Student: A tyrosine sits on a loop beside the helices that form this site on FliT, a flagellar protein from Bacillaceae. The binder is a nanobody, and both chains are numbered sequentially, without an antibody numbering scheme.

The target is: MSAVKILLEITKNLFDHVSKGLPKEEREPYIERLNELLDQRQAIMDKLPSEYSDEDQRMGQMIVKMNETIEPLLVRQFEEIKHNLSMMKKKKEKNVQYANPYQTLSADGMYFDKKN

The starting nanobody is: QVQLVETGGGLVQAGGSLRLSCAASGRTSRLSGMAWFRQAPGTEREFVALIQIWLPPEYADSVKGRFVISRDNDKNMAYLQMNSLKSEDTAIYYCGARNLGLRSLGVREEDFDYWGQGTQVTVSS

Co-folded model of the target and the binder:
Amino acid sequence: MSAVKILLEITKNLFDHVSKGLPKEEREPYIERLNELLDQRQAIMDKLPSEYSDEDQRMGQMIVKMNETIEPLLVRQFEEIKHNLSMMKKKKEKNVQYANPYQTLSADGMYFDKKN
Amino acid sequence: QVQLVETGGGLVQAGGSLRLSCAASGRTSRLSGMAWFRQAPGTEREFVALIQIWLPPEYADSVKGRFVISRDNDKNMAYLQMNSLKSEDTAIYYCGARNLGLRSLGVREEDFDYWGQGTQVTVSS
Repeated sequence: MSAVKILLEITKNLFDHVSKGLPKEEREPYIERLNELLDQRQAIMDKLPSEYSDEDQRMGQMIVKMNETIEPLLVRQFEEIKHNLSMMKKKKEKNVQYANPYQTLSADGMYFDKKN
Repeated sequence: QVQLVETGGGLVQAGGSLRLSCAASGRTSRLSGMAWFRQAPGTEREFVALIQIWLPPEYADSVKGRFVISRDNDKNMAYLQMNSLKSEDTAIYYCGARNLGLRSLGVREEDFDYWGQGTQVTVSS
């Protein structure tokens, strides 16, 4: 089993998950699964070989094509999460008590925090 | 993380050739692409060439047919062969690199994760 084939499978799972969209309620299970998929994807990317067969090349191009769809969906979902957190803080300014539900949302492959 | 070091810059006559090298060290196993950018005084850093996994190399229109990017994957080296040099090619040349991730398609400065310090190329008439 090539590392590229494993990466393709994980990328398909990520694609399917992100395509469902951020749920209106009980977002923690969705975000937890998203983090799991991003972690799995990162782990296999660390194992990619230095040379690729023709089959690996074709699968790699499929991965790249799915990434084009995944990225804007993730950016939009992260921005929505950030916006909701900001609105929650405004509603609670009177009593400065708050929960931080987004502590687990962190992915090295996303680069949003590094670039913004 | 990844460190990039450019070498091979210098002074060259117009019409001449020069070969730039970029050595990557550190956690290089995830690198999906390496690129050259350049910056002349008073300008923004502009894309020159990209070599990446799974996709063909890309070049800025201003260098197509004159510059060739290549890569030695085992040594984590990228090379820029610059031929038929013009005075307009005078700039600091920077090596950039990126990990395989969701942003592996663009050729903008912000699409790269790591940068070298640059090497000066001066083309005299």

Tutor: Every structure and outcome here is computed, and none comes from an experiment. That tyrosine, target Tyr52, meets the nanobody's CDR2 loop, while CDR1 lies by target Asp46 and CDR3 runs along target Val64 to Glu71. Each mutant is built on the best design so far, the parent, and compared with it.

Student: What does Trp54Thr + Leu105His + Asp113Leu do? In CDR2, Trp54 rests against target Val4, Tyr52, Gly60, Ile63 and Val64, with a backbone hydrogen bond to Gln61. In CDR3, Leu105 touches target Val64 and Glu68, and Asp113 has no steady partner.

Tutor: It is predicted to diminish binding, and no reliable pose emerges. Threonine probably cannot cover the surface that tryptophan does, though the three effects cannot be separated.

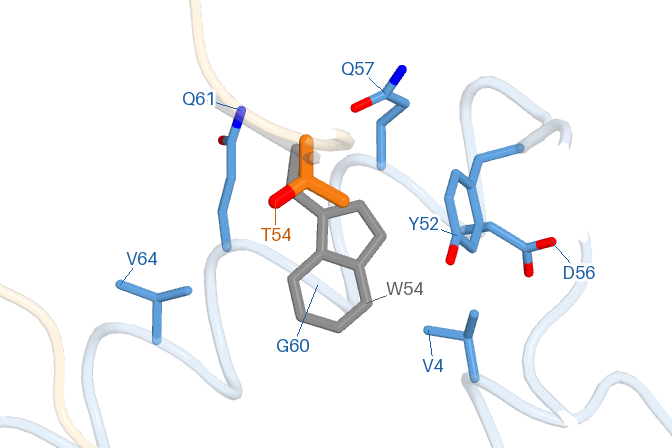
Trp54Thr overlaid on the parent's pose near target Tyr52 and Val64, with the old side chain gray, the new one orange and target residues blue. Only one of the repeated predictions is pictured each time, with dashes for its possible hydrogen bonds; only those that persist from model to model count as bonds in the text.

Student: And Leu102Met? This CDR3 leucine lies against target Asn67, Ile70 and Glu71.

Tutor: The substitution is predicted to be damaging. Its placement is uncertain, but since both residues are hydrophobic, leucine's branched shape may matter.

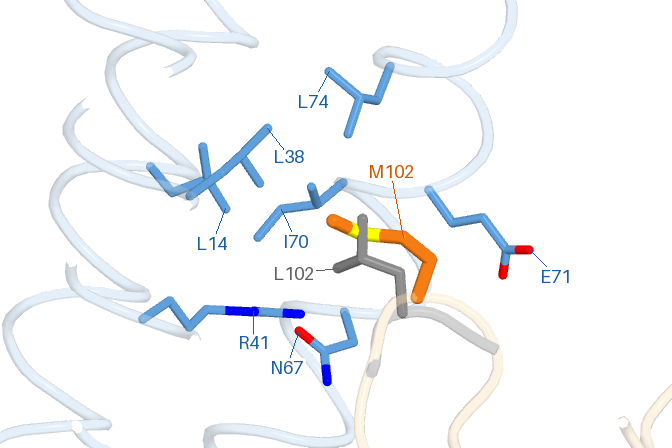
Leu102Met beside target Asn67, Ile70 and Glu71.

Student: Consider Ile53Lys + Gly101Arg + Arg103Asn. Ile53 touches target Tyr52, the Gly101 backbone hydrogen-bonds to target Asn67, and Arg103 sits against the like-charged target Lys115.

Tutor: Together they are predicted to diminish binding, leaving no dependable pose. Any relief of repulsion may be outweighed by putting long, charged side chains at two close contacts.

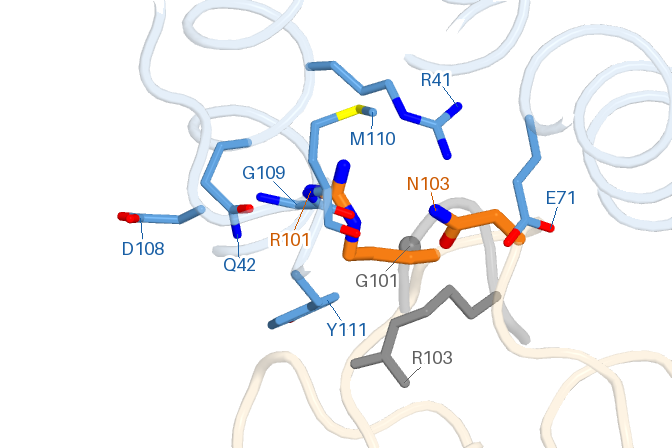
Arg103Asn and Gly101Arg on the parent's pose, near target Arg41, Gln42 and Glu71.

Student: What about Ser29Arg in CDR1? The serine only grazes target Met45, Asp46 and Leu48.

Tutor: This is predicted to boost binding, and the mutant becomes the parent. The pose shifts, and arginine hydrogen-bonds to the backbone of target Asp46 and Leu48, probably reaching carbonyls too distant for serine.

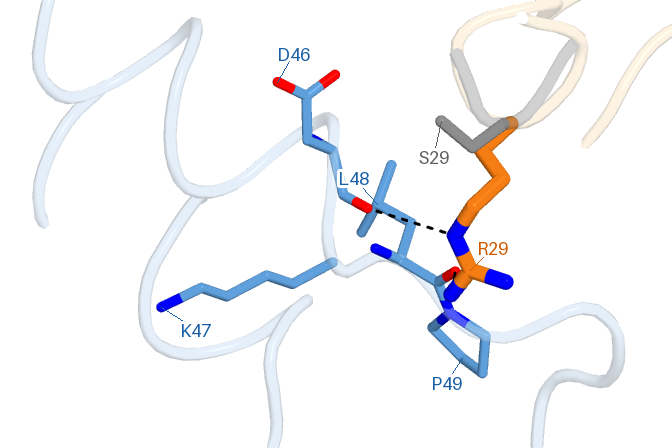
Ser29Arg with target Asp46, Lys47 and Leu48.

Student: How does Leu100Lys + Gly101Ile fare? Leu100, in CDR3, leans on target Met45, and Gly101 bonds to target Asn67.

Tutor: It is predicted to be severely damaging. With no trustworthy pose, I can only infer that lysine suits the methionine poorly, or that isoleucine crowds the loop.

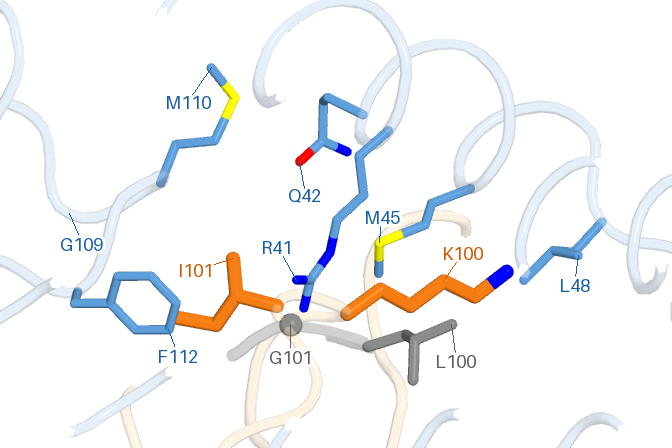
Gly101Ile and Leu100Lys near target Arg41, Met45 and Leu48.

Student: Take Arg30Lys + Leu100Tyr + Leu105Asn. Arg30, in CDR1, touches target Gln42 and forms a salt bridge with Asp46. The leucines meet target Met45 and Val64, respectively.

Tutor: The combination is predicted to diminish binding. In a shifted pose, Tyr100 still reaches target Met45, but Lys30 and Asn105 only brush their partners. Binder Trp54 gains target Leu48, while Leu102 loses the parent's contact with target Leu14. The missing salt bridge may contribute.

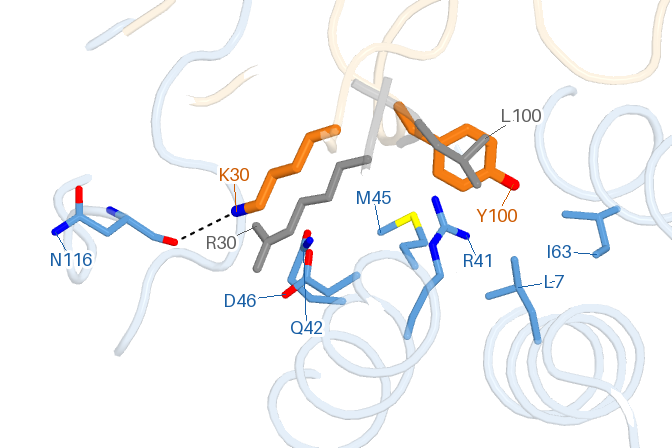
Arg30Lys and Leu100Tyr with target Gln42, Met45 and Asp46.

Student: And Arg29Pro + Leu105Thr? Arg29 bonds to the target backbone, and Leu105 touches target Val64.

Tutor: The pair is predicted to be tolerated, with binding about level, so the parent stays. Pro29 has no steady contact, and Thr105 skims target Val64 and Glu68. As the pose moves, binder Trp54 gains target Leu48, perhaps offsetting lost packing on target Gln42 and Leu14. Neither replaced side chain seems indispensable.

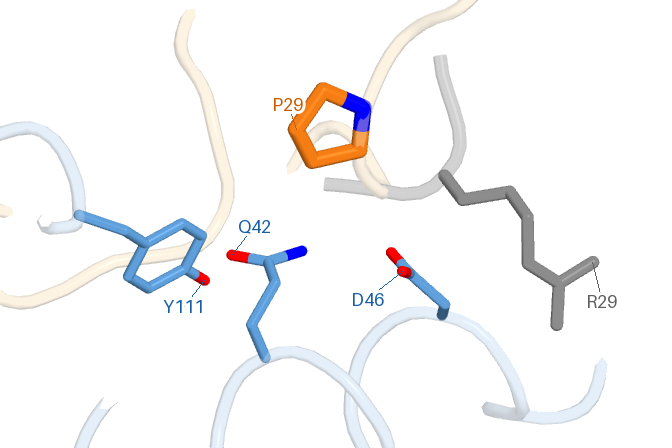
Arg29Pro near target Gln42 and Asp46, with the parent overlaid on the new pose.

Student: What happens with Leu100Trp alone, at the contact with target Met45?

Tutor: It is predicted to diminish binding sharply. No convincing pose results, and the double ring may simply be too large here.

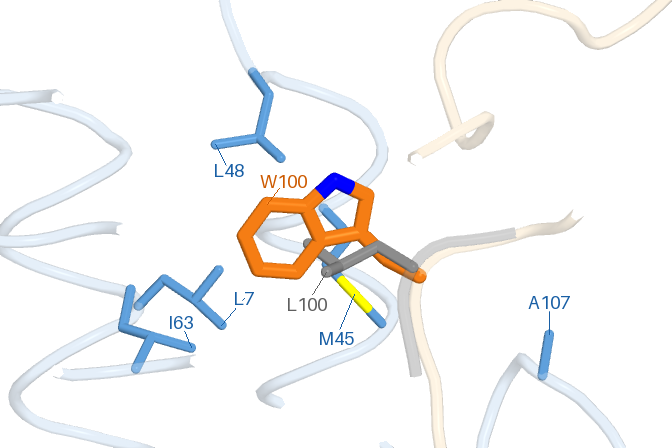
Leu100Trp on the parent's pose, among target Leu7, Met45, Leu48 and Ile63.

Student: And Trp54Leu? In this parent the tryptophan covers target Tyr52, Gly60, Ile63 and Val64.

Tutor: That is predicted to be very damaging, and the complex is poorly defined. A glycine in a target helix leaves a shallow hollow, which a broad ring probably fills better than leucine.

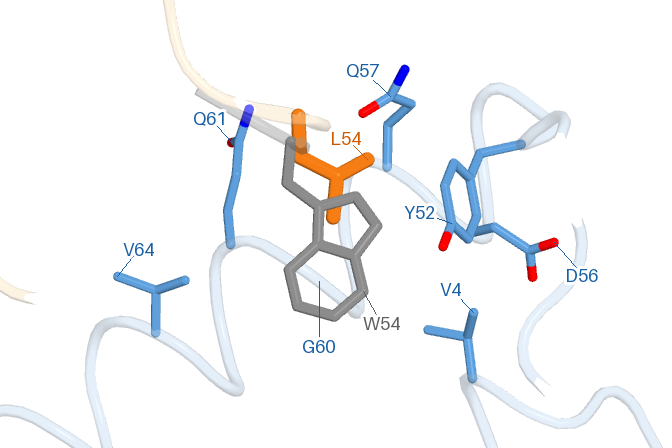
Trp54Leu on the parent's pose, facing target Tyr52, Gly60 and Val64.

Student: What of Arg30Asn + Leu102Ser + Asp113Leu? Arg30 pairs with target Asp46, and Leu102 now touches target Leu14, Arg41, Asn67, Ile70 and Glu71. Binder Asp113 has no lasting contact.

Tutor: This mutant is predicted to diminish binding. Asn30 hydrogen-bonds to target Gln42 and Asp46, Ser102 hardly reaches target Glu71, and Leu113 stays unengaged. The shifted binder gains packing on target Glu68 but loses its Ile53 packing and Gly101 hydrogen bond. Vacating the space leucine filled is a plausible cause.

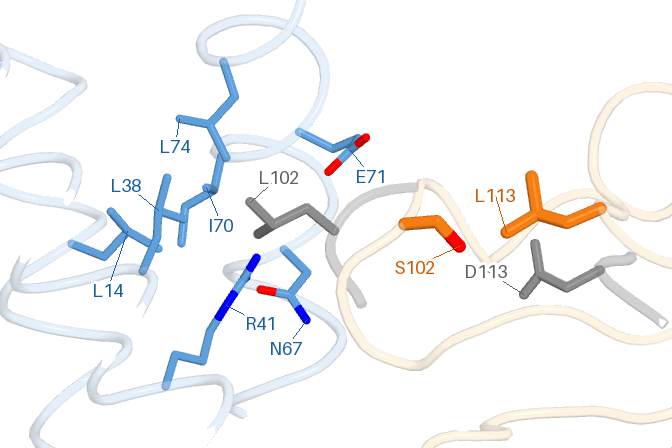
Leu102Ser and Asp113Leu, with target Leu14, Arg41, Ile70 and Glu71.

Student: How about Arg30Thr by itself, replacing the arginine at target Gln42 and Asp46?

Tutor: It is predicted to be damaging. Threonine still touches target Asp46, but the salt bridge and the Gln42 contact disappear. Both reach and charge probably count.

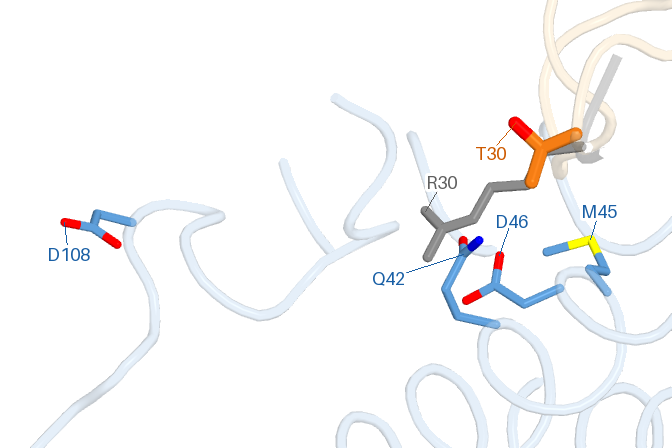
Arg30Thr beside target Gln42, Met45 and Asp46.

Student: Then Asn99Phe + Arg103Met + Leu105Ile, all in CDR3? Asn99 has no regular partner, Arg103 grazes target Glu71, and Leu105 meets target Val64.

Tutor: They are predicted to diminish binding greatly. There is no reliable pose, and the modest original contacts do not explain so large a loss.

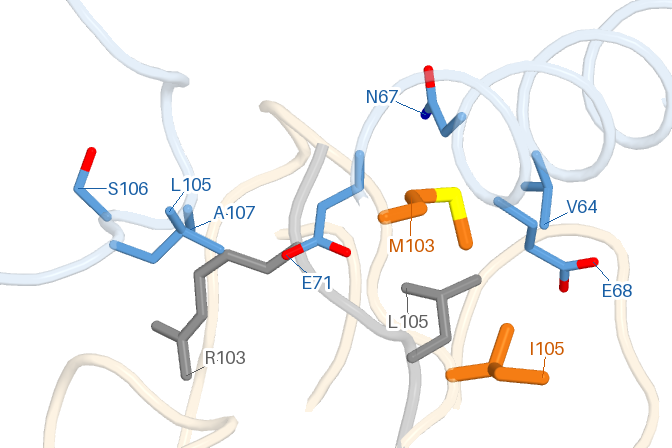
Arg103Met and Leu105Ile on the parent's pose, near target Val64, Glu68 and Glu71.

Student: Leu100Asn + Gly101Tyr + Leu102Phe changes the stretch touching target Met45, Asn67 and the patch around Ile70. What follows?

Tutor: It is predicted to be highly damaging, with the binder's position unresolved. Losing a hydrophobic contact while adding two rings may spoil the loop's fit.

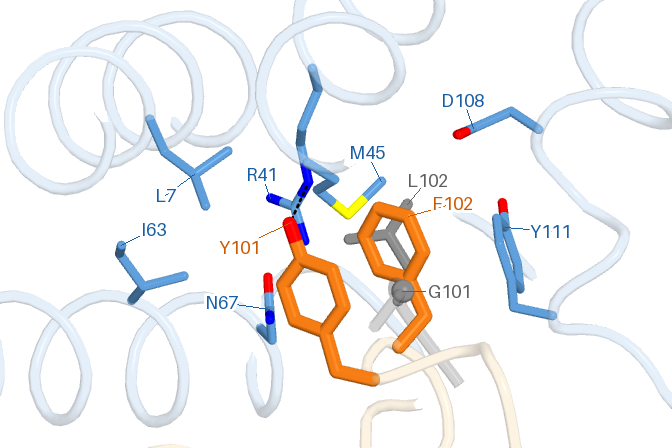
Leu102Phe and Gly101Tyr near target Arg41, Met45 and Asn67.

Student: And Trp54Met + Asp113Trp? Trp54 lies over target Gly60 and its neighbors, while binder Asp113 is unengaged.

Tutor: The pair is predicted to diminish binding steeply, and no clear pose forms. Losing the ring at 54 is the likelier cause, given Trp54Leu.

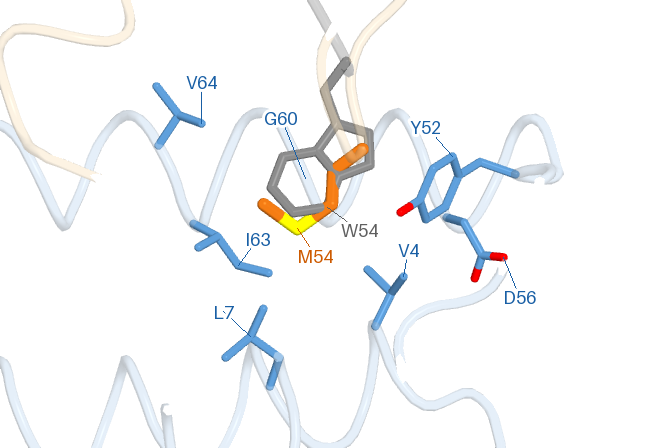
Trp54Met among target Tyr52, Gly60, Ile63 and Val64.

Student: What does Trp54Tyr do on that same patch?

Tutor: It is predicted to be severely damaging, again without a dependable pose. Aromatic character seems insufficient, which points to the size and shape of tryptophan's indole.

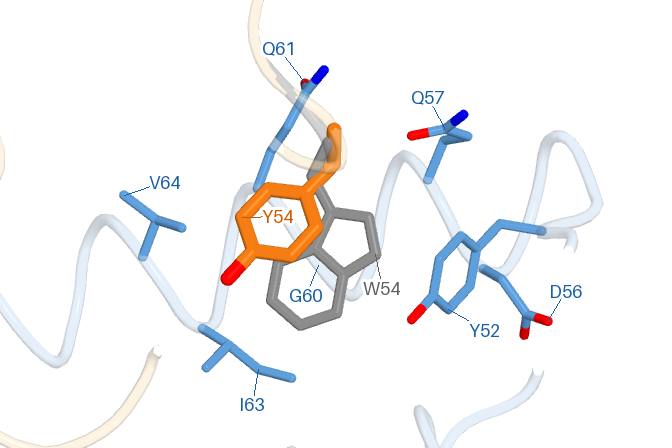
Trp54Tyr on the parent's pose, by target Tyr52, Gly60 and Val64.

Student: How about Leu55Phe + Asn99Gln? Leu55, in CDR2, just brushes target Gln61 and Val64, and Asn99 has no steady contact.

Tutor: This is predicted to be advantageous, and both substitutions pass into the new parent. Phe55 sits against target Gln61 and Val64, while Gln99 only grazes target Tyr111, and binder Leu102 loses target Leu14. The ring plausibly extends the hydrophobic surface beside binder Trp54, though no mutant isolates it.

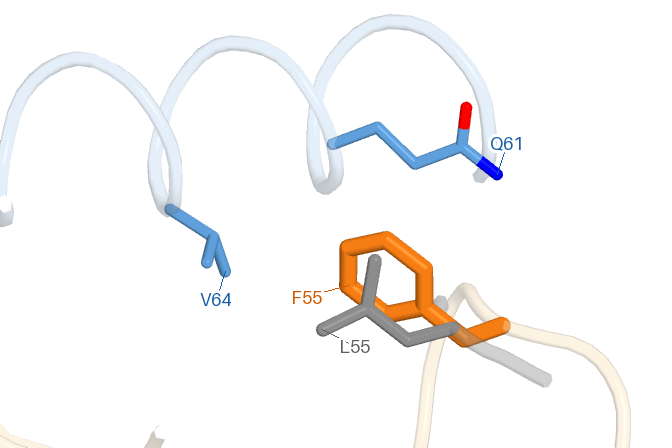
Leu55Phe with target Gln61 and Val64.

Student: Consider Arg29Lys + Leu100Arg + Gly101Phe. Arg29 now only skims target Asp46, while Leu100 and Gly101 still meet target Met45 and Asn67.

Tutor: The set is predicted to diminish binding drastically. The binder adopts a different pose, with Lys29 brushing target Ser50 and Glu51, Arg100 forming a salt bridge with target Asp46, and Phe101 against target Met45 and Leu48. These contacts apparently cannot make up for the original arrangement.

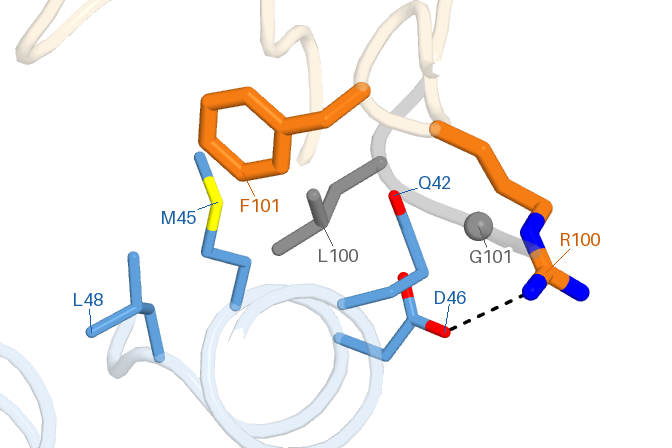
Gly101Phe and Leu100Arg near target Met45, Asp46 and Leu48, with the parent overlaid on the new pose.

Student: And Arg29Lys + Leu105Ser + Glu110Arg? Arg29 skims target Asp46, Leu105 touches target Val64, and Glu110 in CDR3 has no stable partner in this parent.

Tutor: This mutant is predicted to boost binding and becomes the parent. Ser105 hydrogen-bonds to target Glu68, and binder Arg103 gains a salt bridge with target Glu71. Lys29 and Arg110 make no steady contacts. A hydroxyl and a more positive loop may suit this acidic helix face, but no single substitution can take the credit.

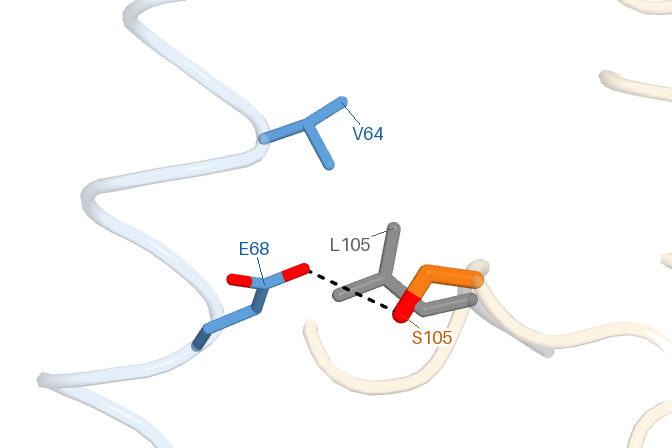
Leu105Ser with target Val64 and Glu68.

Student: Which design comes out best overall?

Tutor: That one, with the sequence: QVQLVETGGGLVQAGGSLRLSCAASGRTKRLSGMAWFRQAPGTEREFVALIQIWFPPEYADSVKGRFVISRDNDKNMAYLQMNSLKSEDTAIYYCGARQLGLRSSGVRERDFDYWGQGTQVTVSS

It carries Ser29Lys + Leu55Phe + Asn99Gln + Leu105Ser + Glu110Arg. It is predicted to bind far better than the starting nanobody, with a confidently modelled interface.

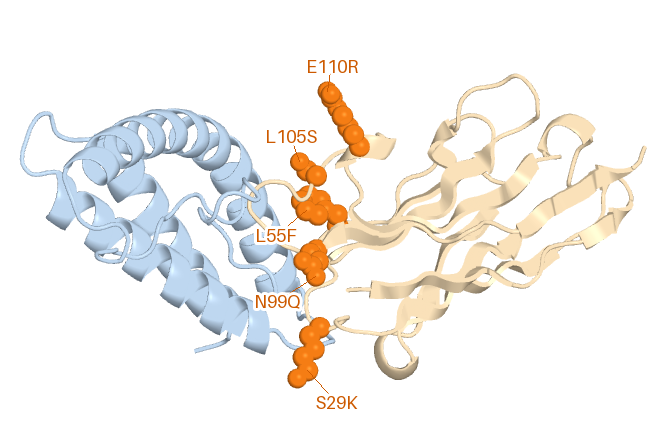
The whole final complex, with the target pale blue, the binder pale orange and side chains that differ from the start as orange spheres.

Student: So what does this target want from a binder?

Tutor: The predictions favor tryptophan at binder position 54, over target Tyr52, Gly60, Ile63 and Val64, flanked by binder Ile53 and Phe55. In CDR3 they favor Leu100 on target Met45, Gly101 bonding to target Asn67, and Leu102 by target Ile70.

Around that core, they favor arginine at binder position 30, although its final contact is a hydrogen bond to target Gln42 in place of the earlier salt bridge. Target Glu68 and Glu71 appear to suit a small hydrogen-bond donor at binder 105 and a positive side chain at 103. Binder position 29 is more forgiving.

They argue against replacing binder Trp54, even with tyrosine, shortening Arg30, putting tryptophan at 100 or swapping Leu102 for methionine. Charge at 100 and bulk at 101 also look best avoided, though those appear only in combination with other substitutions.